A tyrosine sits on a strand of the target, a bacterial growth inhibitor, in a site it shares with leucines and arginines. A binder here meets both nonpolar surface and positive charge. The binder in this case is a nanobody of 123 residues. All structures and outcomes below are computed predictions, untested by experiment.

Target sequence: MTSITIYDAGDLVLVAFPHTVGTVATYRPALVIVDNGDSDVLLARVTTQIHQSPYDILISDWRGAGLLAPSVLRLHKLATLEKSLVRRRLGSLQRIDRSSVSEAFGRMLGNW

Starting nanobody: QVQLQESGGGLVQAGGSLRLSCAASGRTSSLKAMGWFRQAPGKEREFVTAILLGIGYTNYADSVKGRFTISRDNAKNTAYLQMNSLKPEDTAVYYCAGNASDYYRDPEFINYWGQGTQVTVSS

Predicted starting complex, target first:
């Protein structure tokens, strides 16, 4: 039986990022922003590099989210990717961090 | 690409210590994490420890916490594993692992492997 996996907003997933040079894929966490039920998913970047731009969020409870190290959500680094590139569900953002994401998106859309 | 070379394996009595090294060469600027996995006969390769090269964050399997310490020397592109209070259960081939990303726990998602070095702990 073939089915399309449905991810929930707030899920942390591991995604394969193919390189334009060489054959080595990198596997990085990403935050599910929205899954509309088709073969694609909207993701925001997750990184362990320190960033302080207006839409970067330091994750308060990264262990509870299923991440392996202190991490930053980069909410302005969005991409729609094929679900075939999602290799694993790691966990889900906890309530305190979901609130931070919601507030940051509200600020982003305030200039629309 | 990146090449990894382990050294320092050998035979040691239970309760003893051993220090492994892993030297990275090639396009080492692409590495975000280094660590060790191990594989005993008849078992799957399992995570032992890793260090994130940028921020220095370390993680250890529960079975080795308090006994093993990972460190790095960025100038030499080398990671070290200090293994203290060794037990016969630590006997395995130890593989250095290197990753171009900060997800380092599952062997399926590791970018670079060393050739392995045998550690044998006798009782």
């Amino acid at each position: 039986m073939t089915s399309i996996t449905i991810y929930d907003a707030g899920d942390l997933v591991l995604v394969a990022f193919p390189h334009t040079v060489g054959t080595v894929a990198t596997y990085r966490p990403a935050l599910v922003i929205v899954d509309n039920g088709d073969s694609d998913v909207l993701l925001a970047r997750v990184t362990t590099q320190i960033h302080q731009s207006p839409y970067d969020i330091l994750i308060s409870d990264w262990r509870g989210a299923g991440l392996l190290a202190p991490s930053v959500l980069r909410l302005h680094k969005l991409a729609t990717l094929e679900k075939s590139l999602v290799r694993r569900r790691l966990g889900s953002l906890q309530r305190i961090d979901r609130s931070s994401v919601s507030e940051a998106f509200g600020r982003m859309l305030g200039n629309w | 690409q990146v090449q990894l070379q382990e050294s320092g394996g050998g035979l040691v009595q239970a309760g003893g210590s051993l220090r492994l090294s892993c030297a990275a060469s090639g396009r080492t600027s692409s590495l975000k994490a280094m660590g060790w996995f191990r594989q005993a006969p008849g078992k799957e390769r399992e995570f032992v420890t890793a260090i994130l090269l940028g921020i220095g964050y370390t993680n250890y399997a529960d079975s080795v916490k308090g006994r093993f310490t990972i460190s790095r020397d960025n100038a030499k592109n080398t990671a070290y594993l200090q293994m203290n209070s060794l037990k016969p259960e630590d006997t395995a081939v130890y593989y250095c692992a290197g990753n171009a990303s900060d997800y380092y726990r599952d062997p399926e998602f590791i970018n670079y492997w060393g050739q392995g070095t045998q550690v044998t702990v006798s009782s």

The nanobody makes most of its contacts through CDR3, its third binding loop, with help from CDR2. Each mutant is built on the best design so far, called the baseline, and compared with it. Substituted residues always belong to the binder.

The first mutant combines Asn59→Ser in CDR2 with Tyr103→Leu in CDR3. Asn59 grazes the target's Leu68, while Tyr103 lies against its Leu14, Leu68 and Leu90. Against this target, the mutant is predicted to be a worse binder than the baseline. It cannot be placed reliably on the site, so no contacts explain the loss.

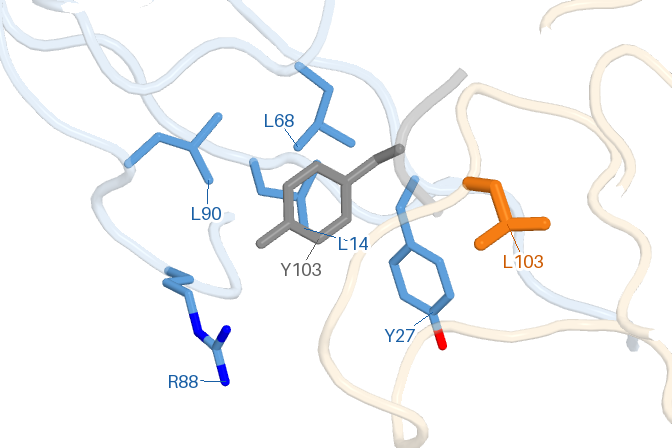
Tyr103→Leu beside target Leu14, Leu68 and Leu90, with the old side chain gray, the new one orange and target residues blue. In every panel, a dashed line is a polar contact in that particular model; the discussion ignores those that don't recur across predictions.

Asp102→Trp and Phe109→Trp both fall in CDR3. Asp102 touches and hydrogen-bonds to target Thr48, and Phe109 sits among target Leu14, Tyr27, Arg87 and Arg88. Predicted affinity is sharply down. No dependable pose emerges, and one or both indole rings may be too bulky for the space.

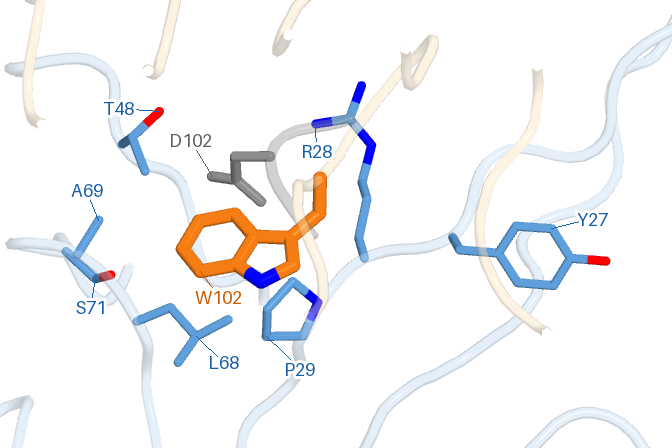
Asp102→Trp near target Pro29, Thr48 and Leu68.

Tyr103→Gln replaces the ring lying on the target's leucines, and Asp106→Glu lengthens a CDR3 acid paired with target Arg88. As for binding, the prediction improves. Gln103 rests on target Leu14 and Tyr27, and Glu106 keeps the salt bridge. Elsewhere, binder Tyr57 loses a hydrogen bond to target Arg63, and binder Glu108 its bridge to Arg88. The longer acid may reach the arginine more comfortably, or glutamine may fit well beside Tyr27, but the effects cannot be separated. Both substitutions enter the baseline.

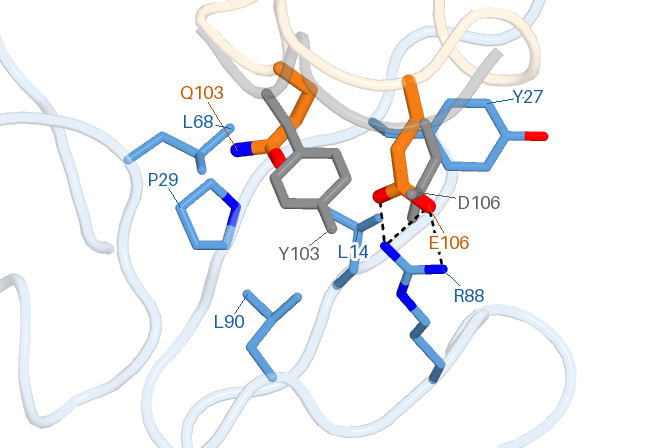
Tyr103→Gln and Asp106→Glu with target Leu14, Tyr27 and Arg88.

Leu52→Ala in CDR2 comes with Asp102→Tyr and Phe109→Tyr. Leu52 and Asp102 both contact target Thr48, while Phe109 lies on the target's strands. With these substitutions, the binder is expected to be far poorer than the baseline. Ala52 scarcely reaches Thr48, and Tyr102 lies on target Leu68 and Ala69 instead. Tyr109 keeps target Leu14 and Tyr27 but leaves Arg87 and Arg88. Binder Glu108 also loses its salt bridge to Arg87, and binder Tyr104 its hydrogen bond to the Leu68 backbone, so the damage is probably spread across the interface.

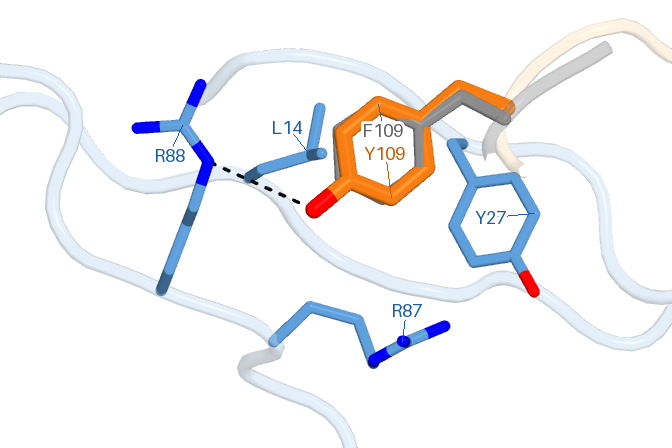
Phe109→Tyr with target Leu14, Tyr27, Arg87 and Arg88.

Ala100→Tyr and Ser101→Lys enlarge adjacent CDR3 residues. Ala100 brushes target Thr26, and Ser101 hydrogen-bonds to the backbone of target Tyr27. Toward the target, this mutant is modelled as a far worse binder. Its pose is uncertain, but a long, charged lysine would plausibly struggle to replace a serine held so close to the target's main chain.

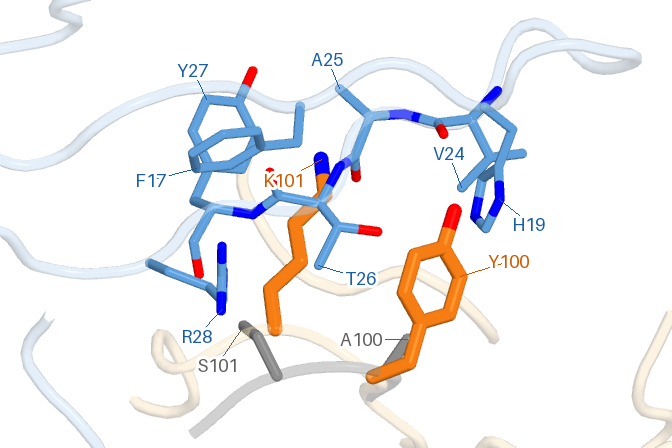
Ser101→Lys and Ala100→Tyr laid onto the earlier design's pose, near target Thr26, Tyr27 and Arg28.

Tyr104→Ala and Phe109→Gly exchange CDR3 rings for small residues. Tyr104 leans on target Leu68 and bonds to its backbone, while Phe109 covers the patch around target Leu14 and Tyr27. Computed affinity falls steeply. No trustworthy pose remains, as might follow from removing so much packing surface at once.

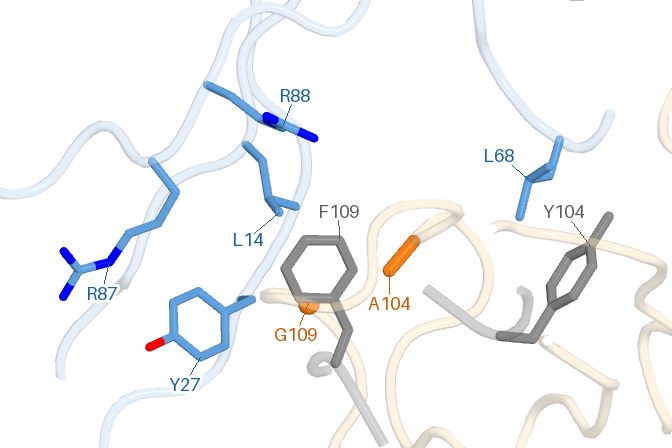
Phe109→Gly and Tyr104→Ala with target Leu14, Tyr27 and Leu68.

Another mutant joins Ala100→Val, Tyr104→Phe and Glu106→Asp. In the baseline, these positions respectively skim the target's Thr26, hold its Leu68 and pair with its Arg88. Predicted binding suffers greatly, and the pose is unresolved. Phenylalanine lacks the hydroxyl that probably bonds to the Leu68 backbone, although the branched valine or the shorter acid could also contribute.

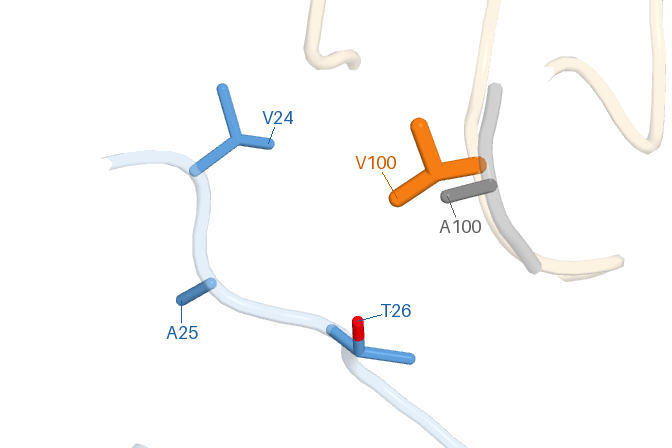
Ala100→Val beside target Val24, Ala25 and Thr26.

Lys32→Glu reverses a charge in CDR1, alongside Ile55→Ser and Tyr57→Phe in CDR2. Lys32 only just reaches target Gln49, Ile55 grazes target Thr48 and Pro70, and Tyr57 lies on target Trp62, Ala69 and Pro70. So substituted, the nanobody is expected to be a better binder than the baseline. Glu32 forms a salt bridge with target Arg28, Ser55 makes no lasting contact, and Phe57 keeps the packing of the tyrosine. Binder Ser101 now also touches Arg28, while binder Asp102 loses its hydrogen bond to Thr48. Offering an acid to an arginine is an attractive explanation, though it is not tested alone. All three substitutions are carried forward.

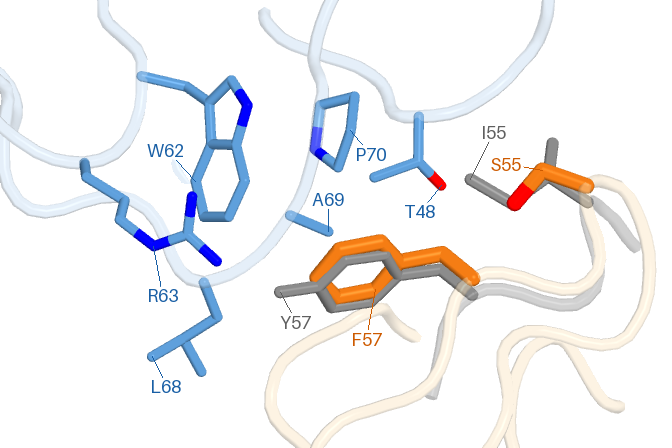
Tyr57→Phe and Ile55→Ser with target Thr48, Trp62, Ala69 and Pro70.

Ala100→Met is paired with Arg105→Tyr in CDR3. The backbone of Ala100 now hydrogen-bonds to target Arg28, and Arg105 rests against target Leu68. For this target, the mutant is predicted to be a far worse binder. Both contacts survive, and Met100 adds one with target Val24. However, binder Tyr104 loses its bond to the Leu68 backbone, which binder Asn59 engages instead. The larger or stiffer side chains may disturb how CDR3 is seated.

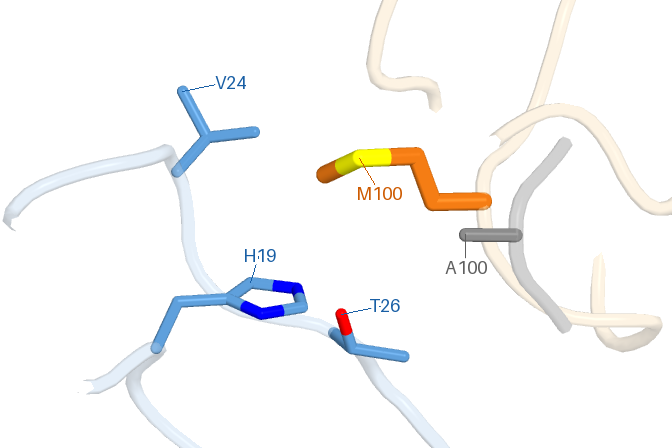
Ala100→Met near target His19, Val24 and Thr26.

Leu52→Ile moves the branch of a side chain touching target Thr48, and Tyr112→Phe alters a CDR3 residue with no persistent target contact. Predicted affinity is essentially flat. Ile52 keeps Thr48 and reaches target Ala69, while Phe112 stays clear of the target. Binder Ser29 and Glu32 gain hydrogen bonds, but binder Asp102 and Arg105 lose packing, and these shifts may cancel. The baseline is unchanged.

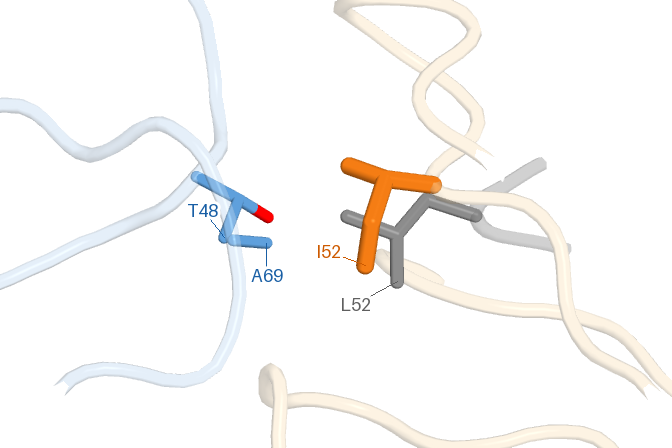
Leu52→Ile with target Thr48 and Ala69.

Leu52→Asn puts an amide where leucine meets target Thr48, and Phe109→Trp enlarges the ring among target Leu14, Tyr27, Arg87 and Arg88. Modelled binding suffers badly. Asn52 hydrogen-bonds to Thr48 and Trp109 keeps the same neighbours, yet binder Glu108 parts from Arg87 and binder Tyr104 loses its bond to target Leu68. A larger ring may touch the same residues while displacing the loop around it, though the asparagine may share the blame.

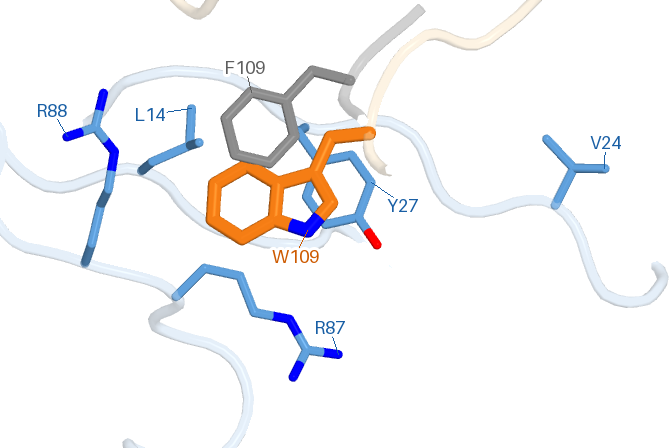
Phe109→Trp with target Leu14, Tyr27, Arg87 and Arg88.

Gln103→Tyr, Arg105→Asn and Asn111→Ser all lie in CDR3. Gln103 contacts target Leu14 and Tyr27, Arg105 touches target Leu68, and Asn111 skims target Val24 through Thr26. With these in place, the binder is expected to be on par with the baseline. Tyr103 spreads over target Leu14, Pro29, Leu68 and Leu90, Asn105 stays on Leu68, and Ser111 grazes Val24. Binder Asp102 regains hydrogen bonding to target Thr48. These positions seem to allow some variety, and the substitutions are not kept.

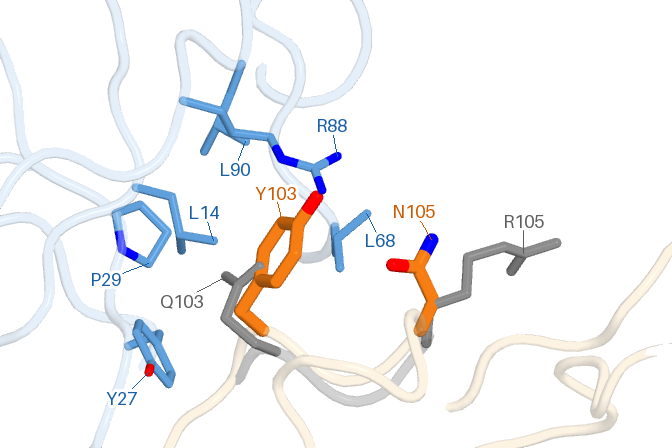
Gln103→Tyr and Arg105→Asn with target Leu14, Pro29, Leu68 and Leu90.

Tyr104→Pro and Phe109→Thr replace the ring on target Leu68 and the ring on the target's strands. Against the target, this mutant is computed to be a far worse binder. The nanobody shifts, Pro104 has no stable contact, and Thr109 retains only target Tyr27. New hydrogen bonds from binder Asn59 and Asp102 apparently cannot make up for the missing aromatic side chains.

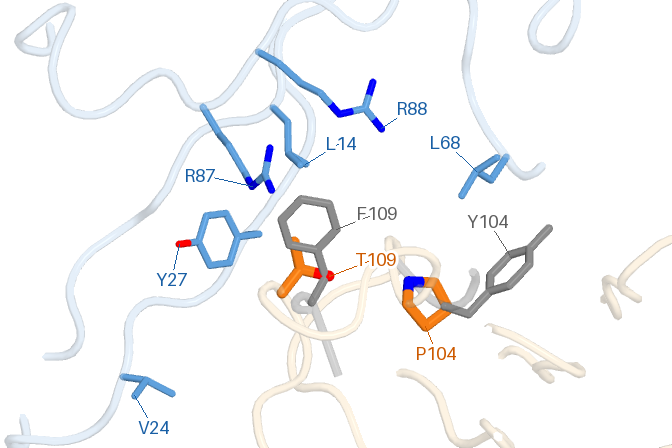
Phe109→Thr and Tyr104→Pro with target Leu14, Tyr27 and Leu68.

Arg27→Leu in CDR1 accompanies Ala100→Tyr and Ile110→Leu in CDR3. Binder Arg27 brushes target Val21, Ala100 bonds through its backbone to target Arg28, and Ile110 has no regular partner on the target. Predicted affinity holds about level, and the baseline stands. Leu27 and Leu110 make no lasting contact, while Tyr100 keeps the backbone bond and leans on target His19. Since tyrosine can fit here, lysine is the likelier cause of the loss in the earlier mutant with Ser101→Lys, although the baseline has since changed.

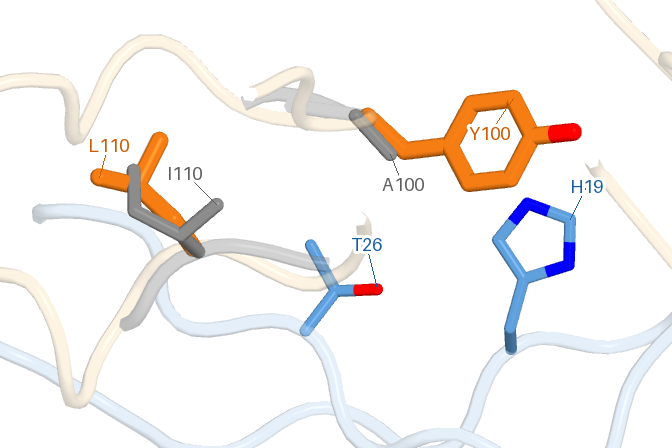
Ala100→Tyr and Ile110→Leu with target His19 and Thr26.

Phe57→Trp enlarges the ring on target Trp62, Ala69 and Pro70, while Ile110→Phe changes a residue that stays off the target. Here predicted binding suffers severely. Trp57 has the same partners, Phe110 gains none, and binder Arg105 slips off target Leu68. That contact also disappears in mutants that match the baseline, so the contacts do not explain this result.

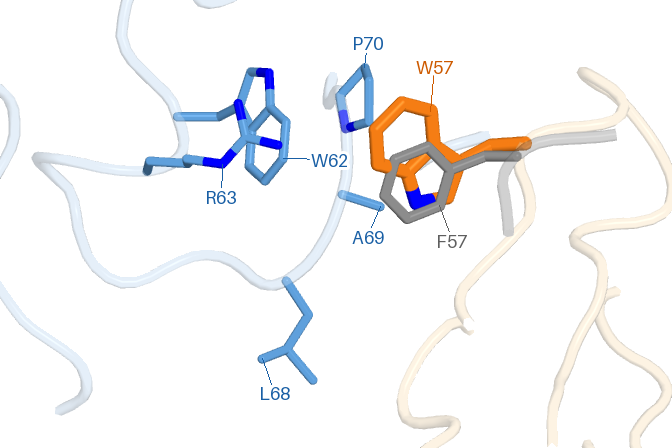
Phe57→Trp with target Trp62, Ala69 and Pro70.

Phe57→Pro and Phe109→Leu put aliphatic residues in place of the rings beside target Trp62 and target Tyr27, respectively. The resulting binder is expected to be far poorer than the baseline. Pro57 hardly reaches target Ala69 and Pro70, Leu109 touches only Tyr27, and binder Tyr104 loses its backbone partner. Binder Leu52 and Asp102 also lift from target Thr48. Nonpolar character alone seems insufficient at one or both substituted positions.

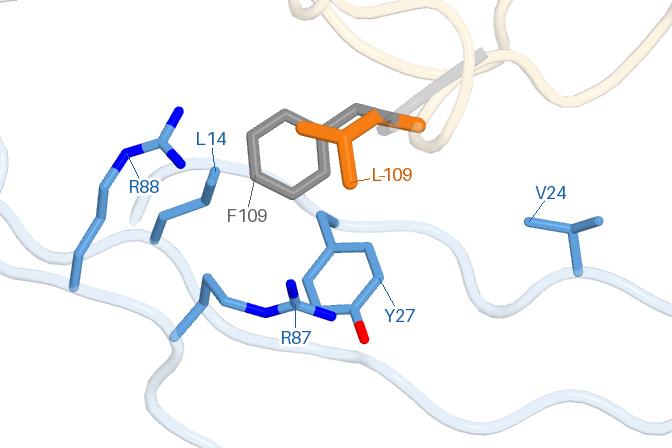
Phe109→Leu with target Leu14, Tyr27, Arg87 and Arg88.

Leu52→Phe, Phe109→Tyr and Ile110→Tyr alter, in turn, the residue on target Thr48, the ring on the target's strands and its unengaged neighbour. Toward the target, the mutant is predicted to be a far worse binder. The pose moves, Phe52 lies on target Ala69, and Tyr110 finds no partner. Binder Tyr104 leaves target Leu68, and Tyr109 again loses target Arg87 and Arg88. That repeated loss suggests that the added hydroxyl is poorly accommodated.

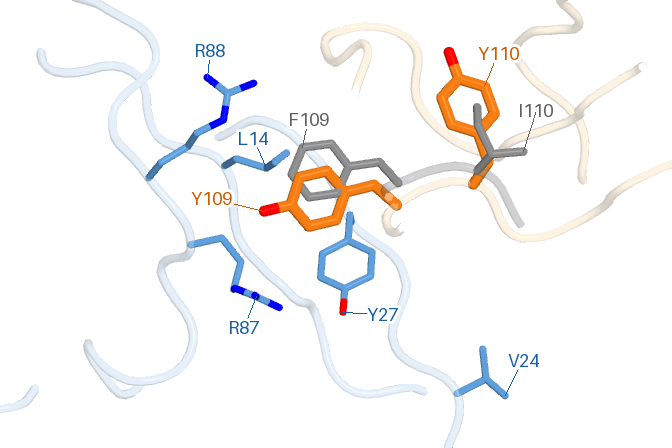
Phe109→Tyr and Ile110→Tyr with target Leu14, Tyr27, Arg87 and Arg88.

The best design overall carries Lys32→Glu, Ile55→Ser, Tyr57→Phe, Tyr103→Gln and Asp106→Glu. It is predicted to bind far better than the starting nanobody, and its interface is modelled with confidence.

Final sequence: QVQLQESGGGLVQAGGSLRLSCAASGRTSSLEAMGWFRQAPGKEREFVTAILLGSGFTNYADSVKGRFTISRDNAKNTAYLQMNSLKPEDTAVYYCAGNASDQYREPEFINYWGQGTQVTVSS

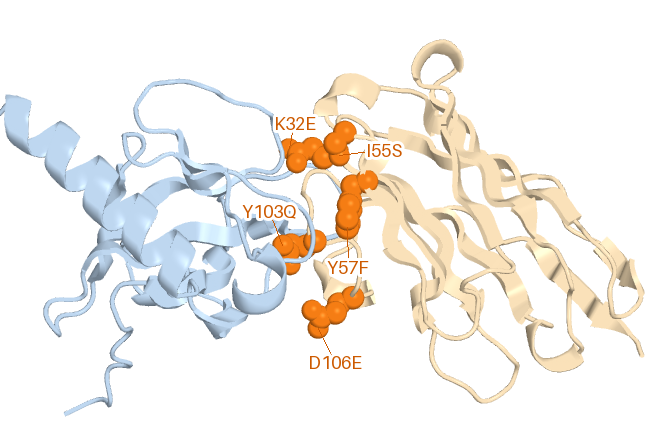
The final complex, with the target pale blue, the binder pale orange and side chains that differ from the start as orange spheres.

The predictions favor a binder that sets closely fitted aromatic rings on this target. Phe109 covers target Leu14 and Tyr27 together with Arg87 and Arg88. Every mutant replacing it fares far worse, although each also carries another substitution. Tyr104 lies on target Leu68 and bonds to its backbone, and loss of that bond consistently accompanies a large fall in predicted binding. Position 57 suits phenylalanine or tyrosine against target Trp62, Ala69 and Pro70.

Around these rings, the predictions favor acids facing the target's arginines: binder Glu32 with Arg28, Glu106 with Arg88 and Glu108 with Arg87. They also favor keeping serine at 101 against the backbone of target Tyr27, with aspartate at 102 and leucine or isoleucine at 52 beside target Thr48. Position 103 accepts glutamine or tyrosine. The changes to avoid, on this evidence, are replacing Phe109 or Tyr104, putting tryptophan or proline at 57, and adding bulk at 101 or 102.